Designing a minibinder for the bacterial protein YggL

How does a protein grip a surface where an exposed, glycine-rich strand runs between oily side chains and acids? Backbone groups need hydrogen-bond partners, hydrocarbon needs cover, and charges are costly to take out of water. This is the problem posed by a site on YggL, a bacterial 50S ribosome-binding protein.

The target sequence is: MLKTLEIHNKKKRLRKKLYLGEFAIYGFEFNCKVNTNTEEELDKFLDDIIDLVERRALVVAGGGEPENFDMFVCSSYRYGSVTEEDRNAFAKWLSNHSLVSEMTISELVDVNYGI

The starting minibinder, 94 residues long, is: SERLPEEVRDPKFQARLRFAQRHIRKYADEEDRELNLFVVIEGLSIRFRIRISREGGGRADLEARARAERITPSVERVEREAREALEETLRALQ

The predicted pose of the binder on its target:
């Protein structure tokens, strides 16, 4: 009984330290084709992505070639996760972007253990 | 150093670095490539241009750019850490 209570407290603190269970944090990936002909067009697309993530308090990493462009998106908050609303906003934004085609977007994945 | 800056230890920064490193490995051995990679951290964009050649034992030229109007010690630490990690990944492929 006392042993069980103490173990639960240690397990919770350890879960938080390691981002496990209820303390897991999530992000998502997306892939697309970016139809650019110049470095300036690619820079504009990247700036648009950066503006979108900043508006949603998100951060991103990624890149590639215009033909095969990948990105990974996380929350900017220390213990925050992206939401399905964030994912849906990205999907909608990409589907409406004049330079983007062939877009795919992942389910939410664990930031620490899923990549 | 025995104590890494908090912005570098952030698991979301580390995950984004792993994602960028995975991207390098995915495309490094297939053909001559120019990759445009970036890592955005707290409103800063750090961009890398990487040229990979299959034929001559591969050469990578890393060019980093910060989007911020002003380069701060925090920006410099993040850029340096990202550069070192990506360069280590490229060396491991050669």
């Amino acid at each position: 009984m006392l042993k069980t209570l103490e173990i639960h407290n240690k397990k919770k603190r350890l879960r938080k330290k390691l981002y496990l269970g209820e303390f897991a944090i999530y992000g998502f990936e997306f892939n697309c084709k970016v139809n650019t002909n110049t470095e300036e067009e690619l820079d504009k697309f990247l700036d648009d992505i950066i503006d979108l993530v900043e508006r949603r308090a998100l951060v991103v990493a990624g890149g590639g070639e215009p033909e095969n462009f990948d990105m990974f998106v996380c929350s900017s908050y220390r213990y925050g996760s992206v939401t399905e609303e964030d994912r849906n906003a990205f999907a909608k934004w990409l589907s409406n972007h004049s330079l983007v085609s062939e877009m795919t977007i992942s389910e939410l994945v664990d930031v620490n253990y899923g990549i | 150093s025995e104590r890494l800056p908090e912005e570098v230890r952030d698991p979301k920064f580390q995950a984004r670095l792993r994602f960028a490193q995975r991207h390098i490995r995915k495309y490094a051995d297939e053909e001559d490539r120019e990759l445009n990679l970036f890592v955005v951290i707290e409103g800063l964009s750090i961009r890398f241009r990487i040229r990979i050649s299959r034929e001559g034992g591969g050469r990578a030229d890393l060019e980093a750019r910060a989007r911020a109007e002003r380069i701060t010690p925090s920006v410099e630490r993040v850029e340096r850490e990202a550069r070192e990690a990506l360069e280590e990944t490229l060396r491991a492929l050669q």

The binder pairs its first strand with that target strand and lays its first helix alongside. Every structure and binding outcome here is computed, and none is measured. Each variant is made from, and compared with, the best design so far, called the parent. Residues belong to the binder unless marked as the target's.

1. What is the expected outcome of aspartate in place of Asn36 with threonine in place of Val40? Probably much improved binding. Both first-strand positions keep their backbone hydrogen bonds, to target Gly64 and Val60 respectively, while giving up side-chain packing. Thr40 adds another hydrogen bond to the target's Val60 backbone, which may secure the strand pairing, though neither swap is tested alone. Both are carried forward.

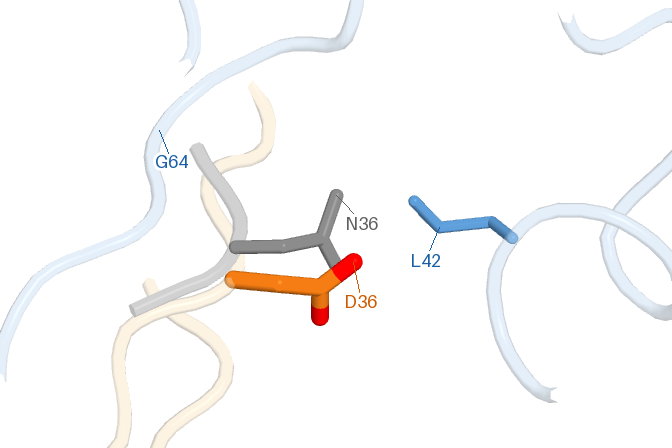
Aspartate (orange) in place of Asn36 (gray), with target Leu42 and Gly64 (blue). Only one of the repeated predictions is pictured each time, with dashes for its possible hydrogen bonds; a bond that most other predictions lack is treated as absent in the text.

2. How does a variant with tyrosine in place of Pro11 and isoleucine in place of Phe19 compare with the parent? It is predicted to bind far more weakly. In the parent's first helix, Pro11 rests on target Tyr19, and Phe19 nestles among target Glu29, Gly62, Asp70, Met71, Phe72 and Ile115. Isoleucine may fill that space poorly, but the variant has no reliable placement, and either swap could be responsible.

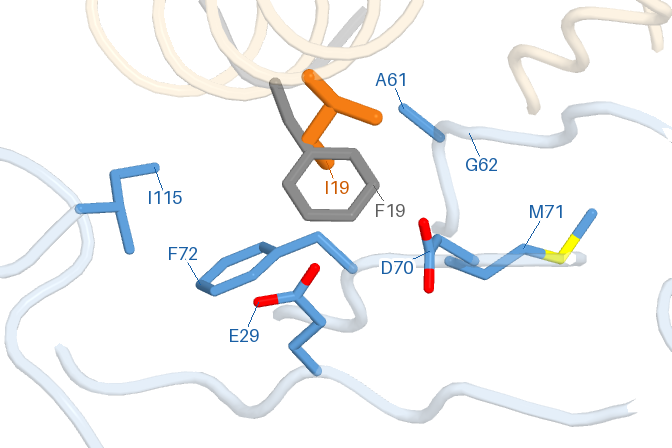
Isoleucine in place of Phe19, with target residues including Met71, Phe72 and Ile115.

3. Does leucine in place of Glu6, with glutamate in place of Ala15, make a better or a worse binder? A far worse one, by prediction. The parent's loop residue Glu6 forms a salt bridge with target Arg78, and helical Ala15 sits against target Val111. No dependable complex emerges, so lost charge pairing and an acid crowded against hydrocarbon remain possible explanations only.

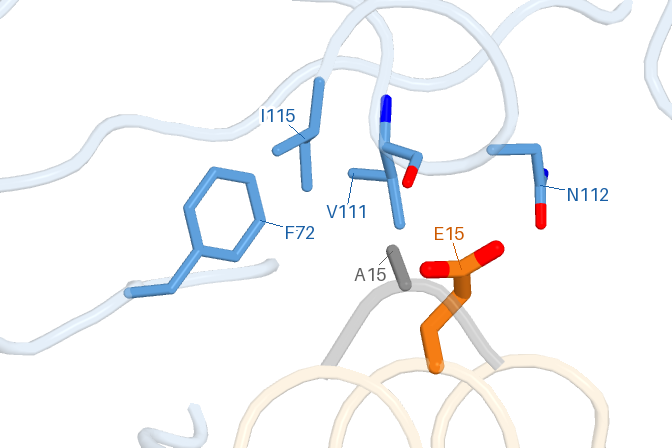
Glutamate in place of Ala15, with target Phe72, Val111, Asn112 and Ile115.

4. Is binding tighter or looser with lysine in place of Arg67? Neither; it is predicted to be about the same. This third-strand position exchanges packing against target Ile50 for a salt bridge with target Asp47. The positive charge survives, and the two contacts may be of similar worth. The parent keeps its arginine.

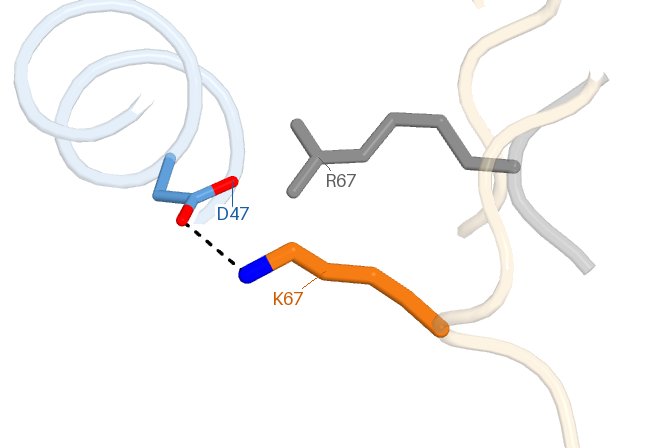
Lysine in place of Arg67 beside target Asp47, with the parent overlaid on the variant's pose.

5. What should we expect from tyrosine in place of Arg16? Probably greatly diminished binding. From the first helix, arginine stretches across target Val59, Val60, Ala61 and Cys74, of which tyrosine retains only Ala61. Nearby Lys12 and Ala15 also lose packing, suggesting that a rigid ring cannot follow the surface as the flexible arginine does.

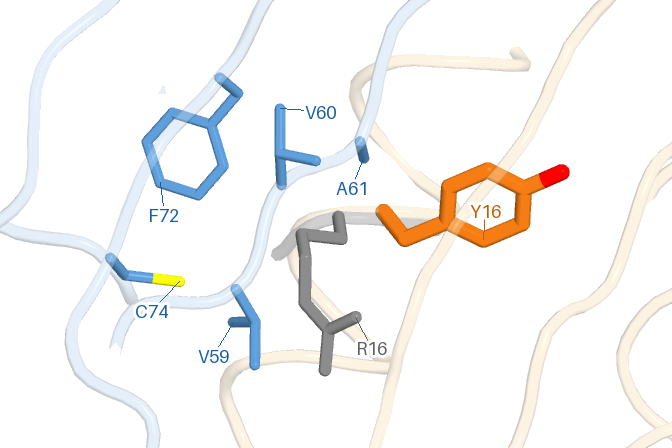
Tyrosine in place of Arg16, with target Val59, Val60, Ala61, Phe72 and Cys74.

6. How does binding compare with the parent's when lysine stands in place of Pro11? It is modelled as much weaker. Lysine still meets target Tyr19 and also reaches target Asn112, while neighbouring Lys12 rearranges its hydrogen bonds. These contacts do not explain the drop; proline's constrained backbone may help shape the start of the helix.

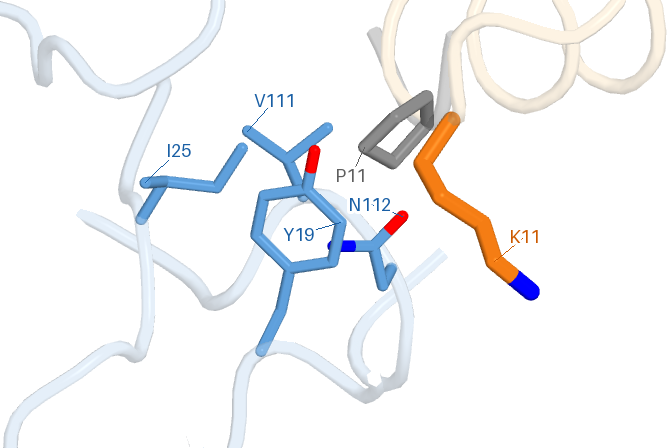
Lysine in place of Pro11, with target Tyr19, Ile25, Val111 and Asn112.

7. Is the binder better or worse with threonine in place of Phe19 and proline in place of Gly43? Much worse, the prediction says, and it cannot be placed with confidence. Threonine is small for the space the phenyl ring occupies. Gly43 only grazes target Glu54, but proline could distort its loop, so the blame cannot be divided.

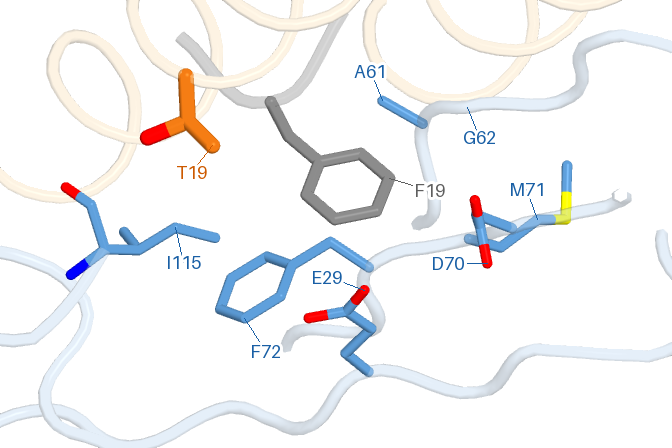
Threonine in place of Phe19, overlaid on the parent's pose, with target residues including Met71 and Phe72.

8. Does arginine in place of Phe19 hold the target more tightly or more loosely? Far more loosely, as computed. Of the ring's partners, only target Phe72 remains, and Lys26 loses its salt bridge with target Asp70. This single swap suggests that the pocket suits a broad, nonpolar ring better than a positive charge, despite the acids around it.

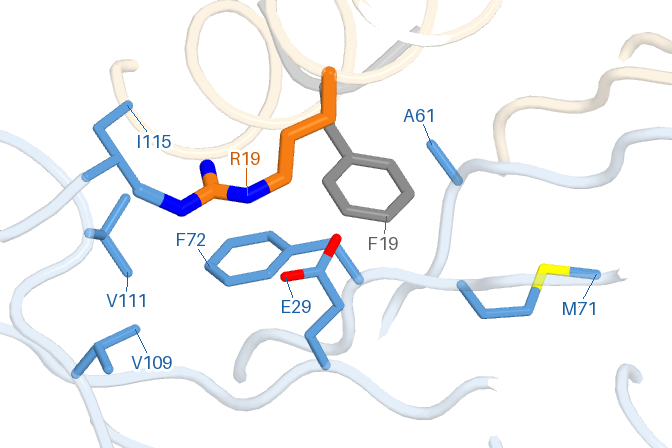
Arginine in place of Phe19, with target residues including Glu29, Met71 and Phe72.

9. What is the likely result of serine in place of Leu37? Diminished binding is expected. Leucine, on the first strand, covers target Gly63, whereas serine hardly reaches target Gly62 and Gly63. Glycine has no side chain to offer, so the binder probably has to supply the bulk for close packing here.

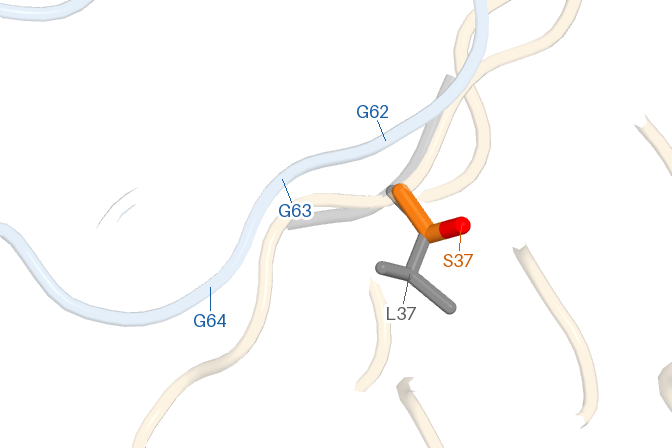
Serine in place of Leu37, with target Gly62, Gly63 and Gly64.

10. How does a variant with leucine in place of Arg16 and phenylalanine in place of Thr40 fare against the parent? Its predicted binding is far weaker. Leucine keeps arginine's packing partners and adds target Phe72. Phe40 reaches target Ile50, Val53 and Glu54 but lacks threonine's extra hydrogen bond to target Val60. The added packing may fail to repay the loss of polar groups, though the swaps cannot be separated.

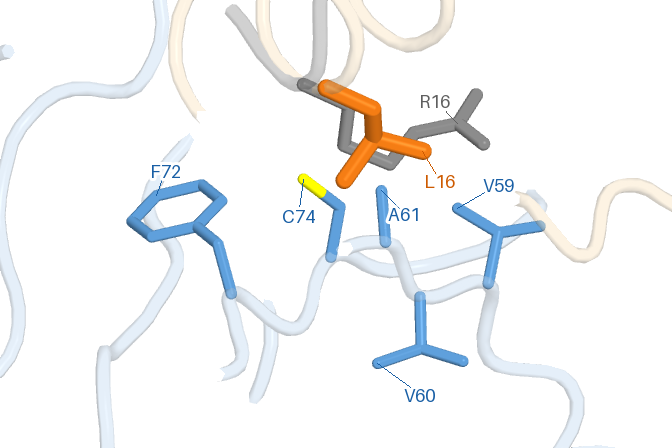
Leucine in place of Arg16, with target Val59, Val60, Ala61, Phe72 and Cys74.

11. Do tyrosine in place of Arg22 and glutamine in place of Glu42 give a better or a worse binder? A far worse one is predicted, with no trustworthy bound arrangement. In the parent, helical Arg22 pairs with target Glu29, while loop residue Glu42 has no lasting partner. Losing the salt bridge is a plausible but unproven cause.

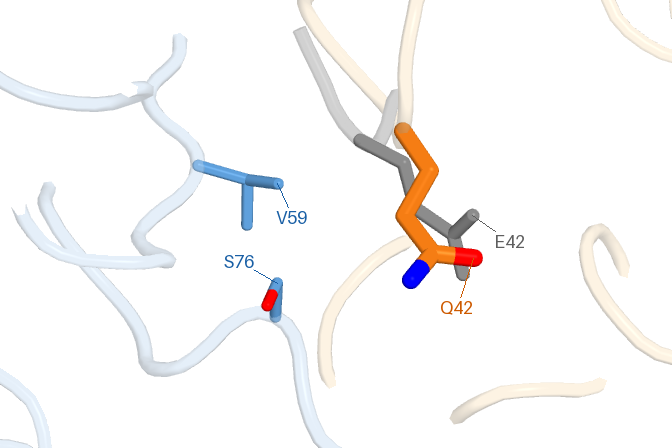
Glutamine in place of Glu42, with target Val59 and Ser76.

12. Is the grip tighter or looser with glutamate in place of Asp10 and lysine in place of Leu37? Looser, according to the model. Glu10, in a loop, merely brushes target Arg78, and Lys37 skims the target's glycines without leucine's packing on Gly63. As with serine, poorer cover of that strand may matter, although here a second swap clouds the comparison.

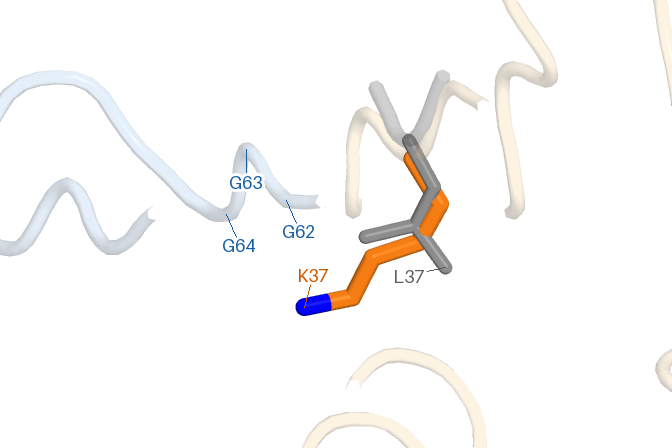
Lysine in place of Leu37, with target Gly62, Gly63 and Gly64.

13. What outcome is expected for tyrosine in place of Arg47? Probably diminished binding. This second-strand position gives up a salt bridge with target Asp43 to lie against target Ile50, Val60 and Met71, and Arg67 loses its own contact with that isoleucine. Charge pairing with the target's acidic helix seems more valuable here than extra nonpolar contact.

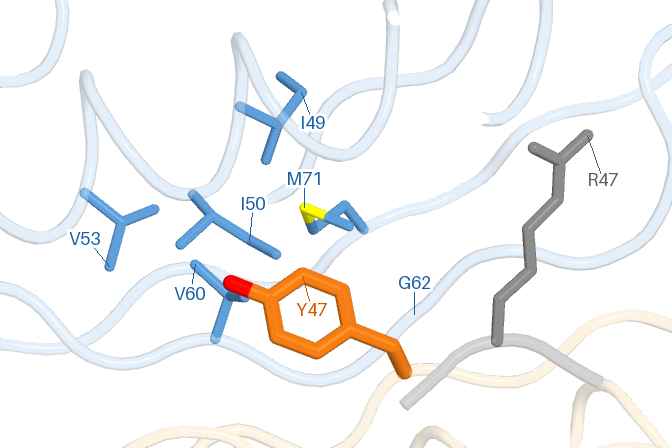
Tyrosine in place of Arg47 near target Ile50, Val60 and Met71, with the parent overlaid on the variant's pose.

14. How does the variant with arginine in place of His23 bind relative to the parent? More tightly, by prediction. Histidine, on the first helix, leans on target Gly63 and Asp70. Arginine stays against that aspartate, forms a salt bridge with it and donates a hydrogen bond to the backbone of target Asn68. Its length and dependable positive charge probably suit this acidic spot. The variant becomes the parent.

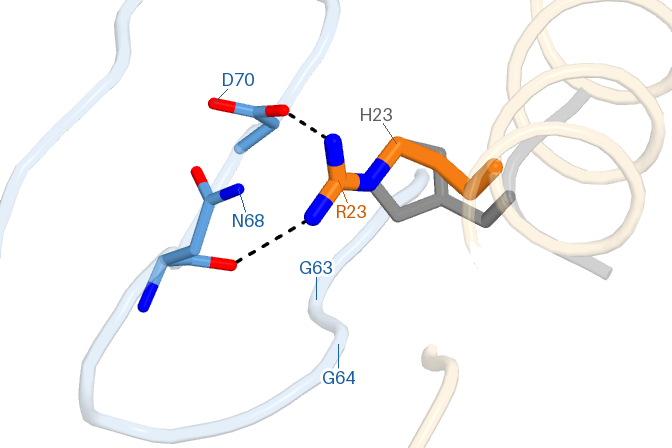
Arginine in place of His23, with target Gly63, Gly64, Asn68 and Asp70.

15. Would valine in place of Asp36 and leucine in place of Arg47 make the binder better or worse? Far worse, as modelled. Val36 preserves the backbone pairing and touches target Leu42, but Leu47 forfeits salt bridges with target Glu39 and Asp43 for a glancing contact with target Leu46. This fits the earlier inference that position 47 needs its charge, though valine may contribute too.

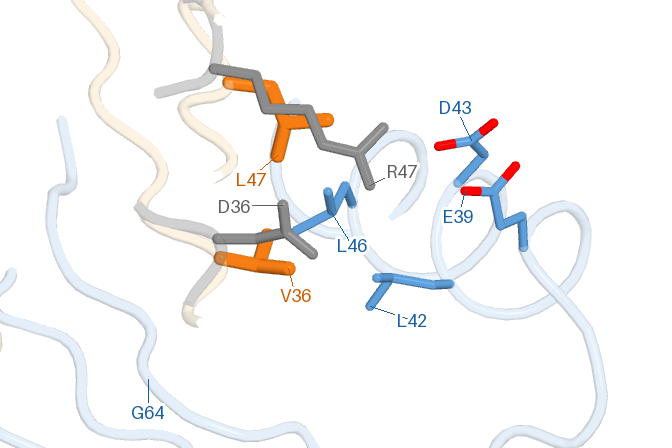
Valine in place of Asp36 and leucine in place of Arg47, with target Glu39, Leu42, Asp43, Leu46 and Gly64.

16. Is the target held more tightly or more loosely with glutamate in place of Lys12 and proline in place of Glu42? More tightly, the computation says. Helical Glu12 keeps target Ile25 and Cys74 as partners, drops contacts with target Ser75, Tyr77 and Arg78, and gains target Val111 plus a hydrogen bond from its own backbone to target Asn112. Pro42 brings a previously idle loop position against target Val59 and Ser76. Either swap could supply the benefit, and both pass into the new parent.

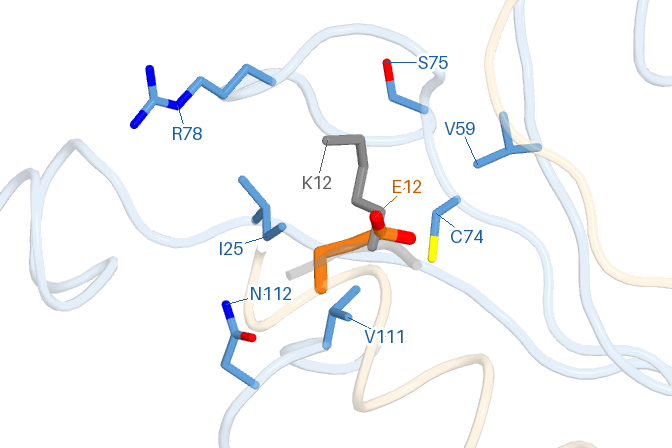
Glutamate in place of Lys12, with target residues including Ile25, Cys74, Val111 and Asn112.

17. What is the expected effect of glutamate in place of Pro11? Probably diminished binding. Contact with target Tyr19 persists, but Glu12 loses its backbone hydrogen bond to target Asn112. Since lysine also keeps the tyrosine contact yet fares poorly, proline's value may lie in setting the local backbone shape. The parent is retained.

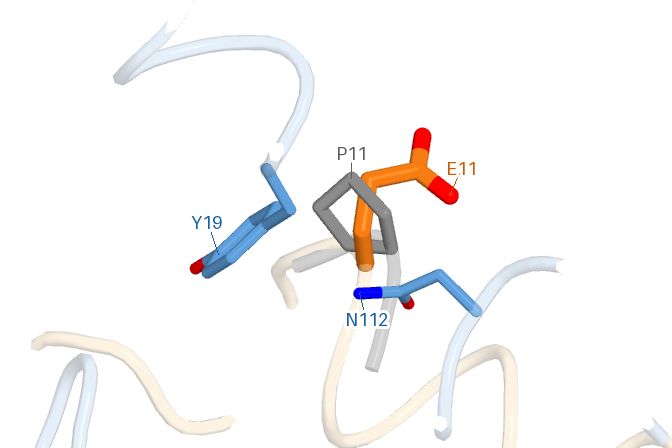
Glutamate in place of Pro11, with target Tyr19 and Asn112.

The best design overall is variant 16, which carries Glu12, Arg23, Asp36, Thr40 and Pro42 and is predicted to bind far better than the starting design. Its sequence is: SERLPEEVRDPEFQARLRFAQRRIRKYADEEDRELDLFVTIPGLSIRFRIRISREGGGRADLEARARAERITPSVERVEREAREALEETLRALQ

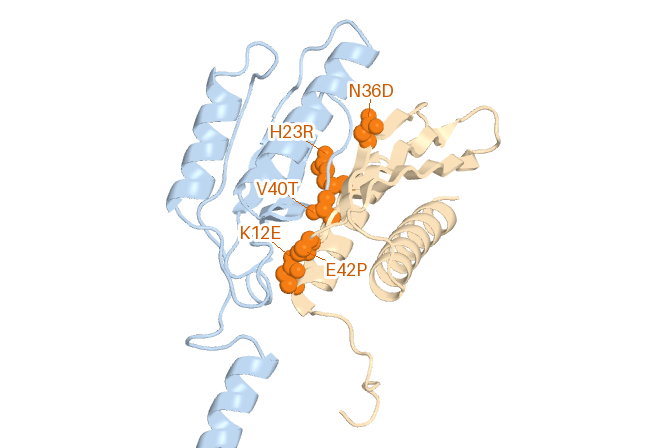
The whole final complex, with the target in pale blue, the binder in pale orange and side chains that differ from the start as orange spheres.

What, then, does YggL want from a binder? The predictions favor a strand whose positions 36, 38 and 40 pair with the backbone of target Gly64, Gly62 and Val60. Aspartate at 36 and threonine at 40 are favored as a pair, with leucine at 37 covering the target's glycines and Phe38 meeting target Leu46, Ile50 and Met71.

On the helix, they favor proline at 11, a long, flexible arginine at 16 and a nonpolar ring at 19, with small Ala15 against target Val111. Arginine is preferred to histidine at 23, although only its packing on target Asp70 persists in the final model. Glu12 and the loop's Pro42 are favored together. Facing the target's acidic helix, arginines at 47, 49 and 67 supply salt bridges, and lysine does about as well at 67.

The predictions argue against replacing Pro11 or Phe19, putting a small or charged polar residue at 37, and trading Arg16 or Arg47 for aromatic or oily side chains, even where the trade appears to add packing.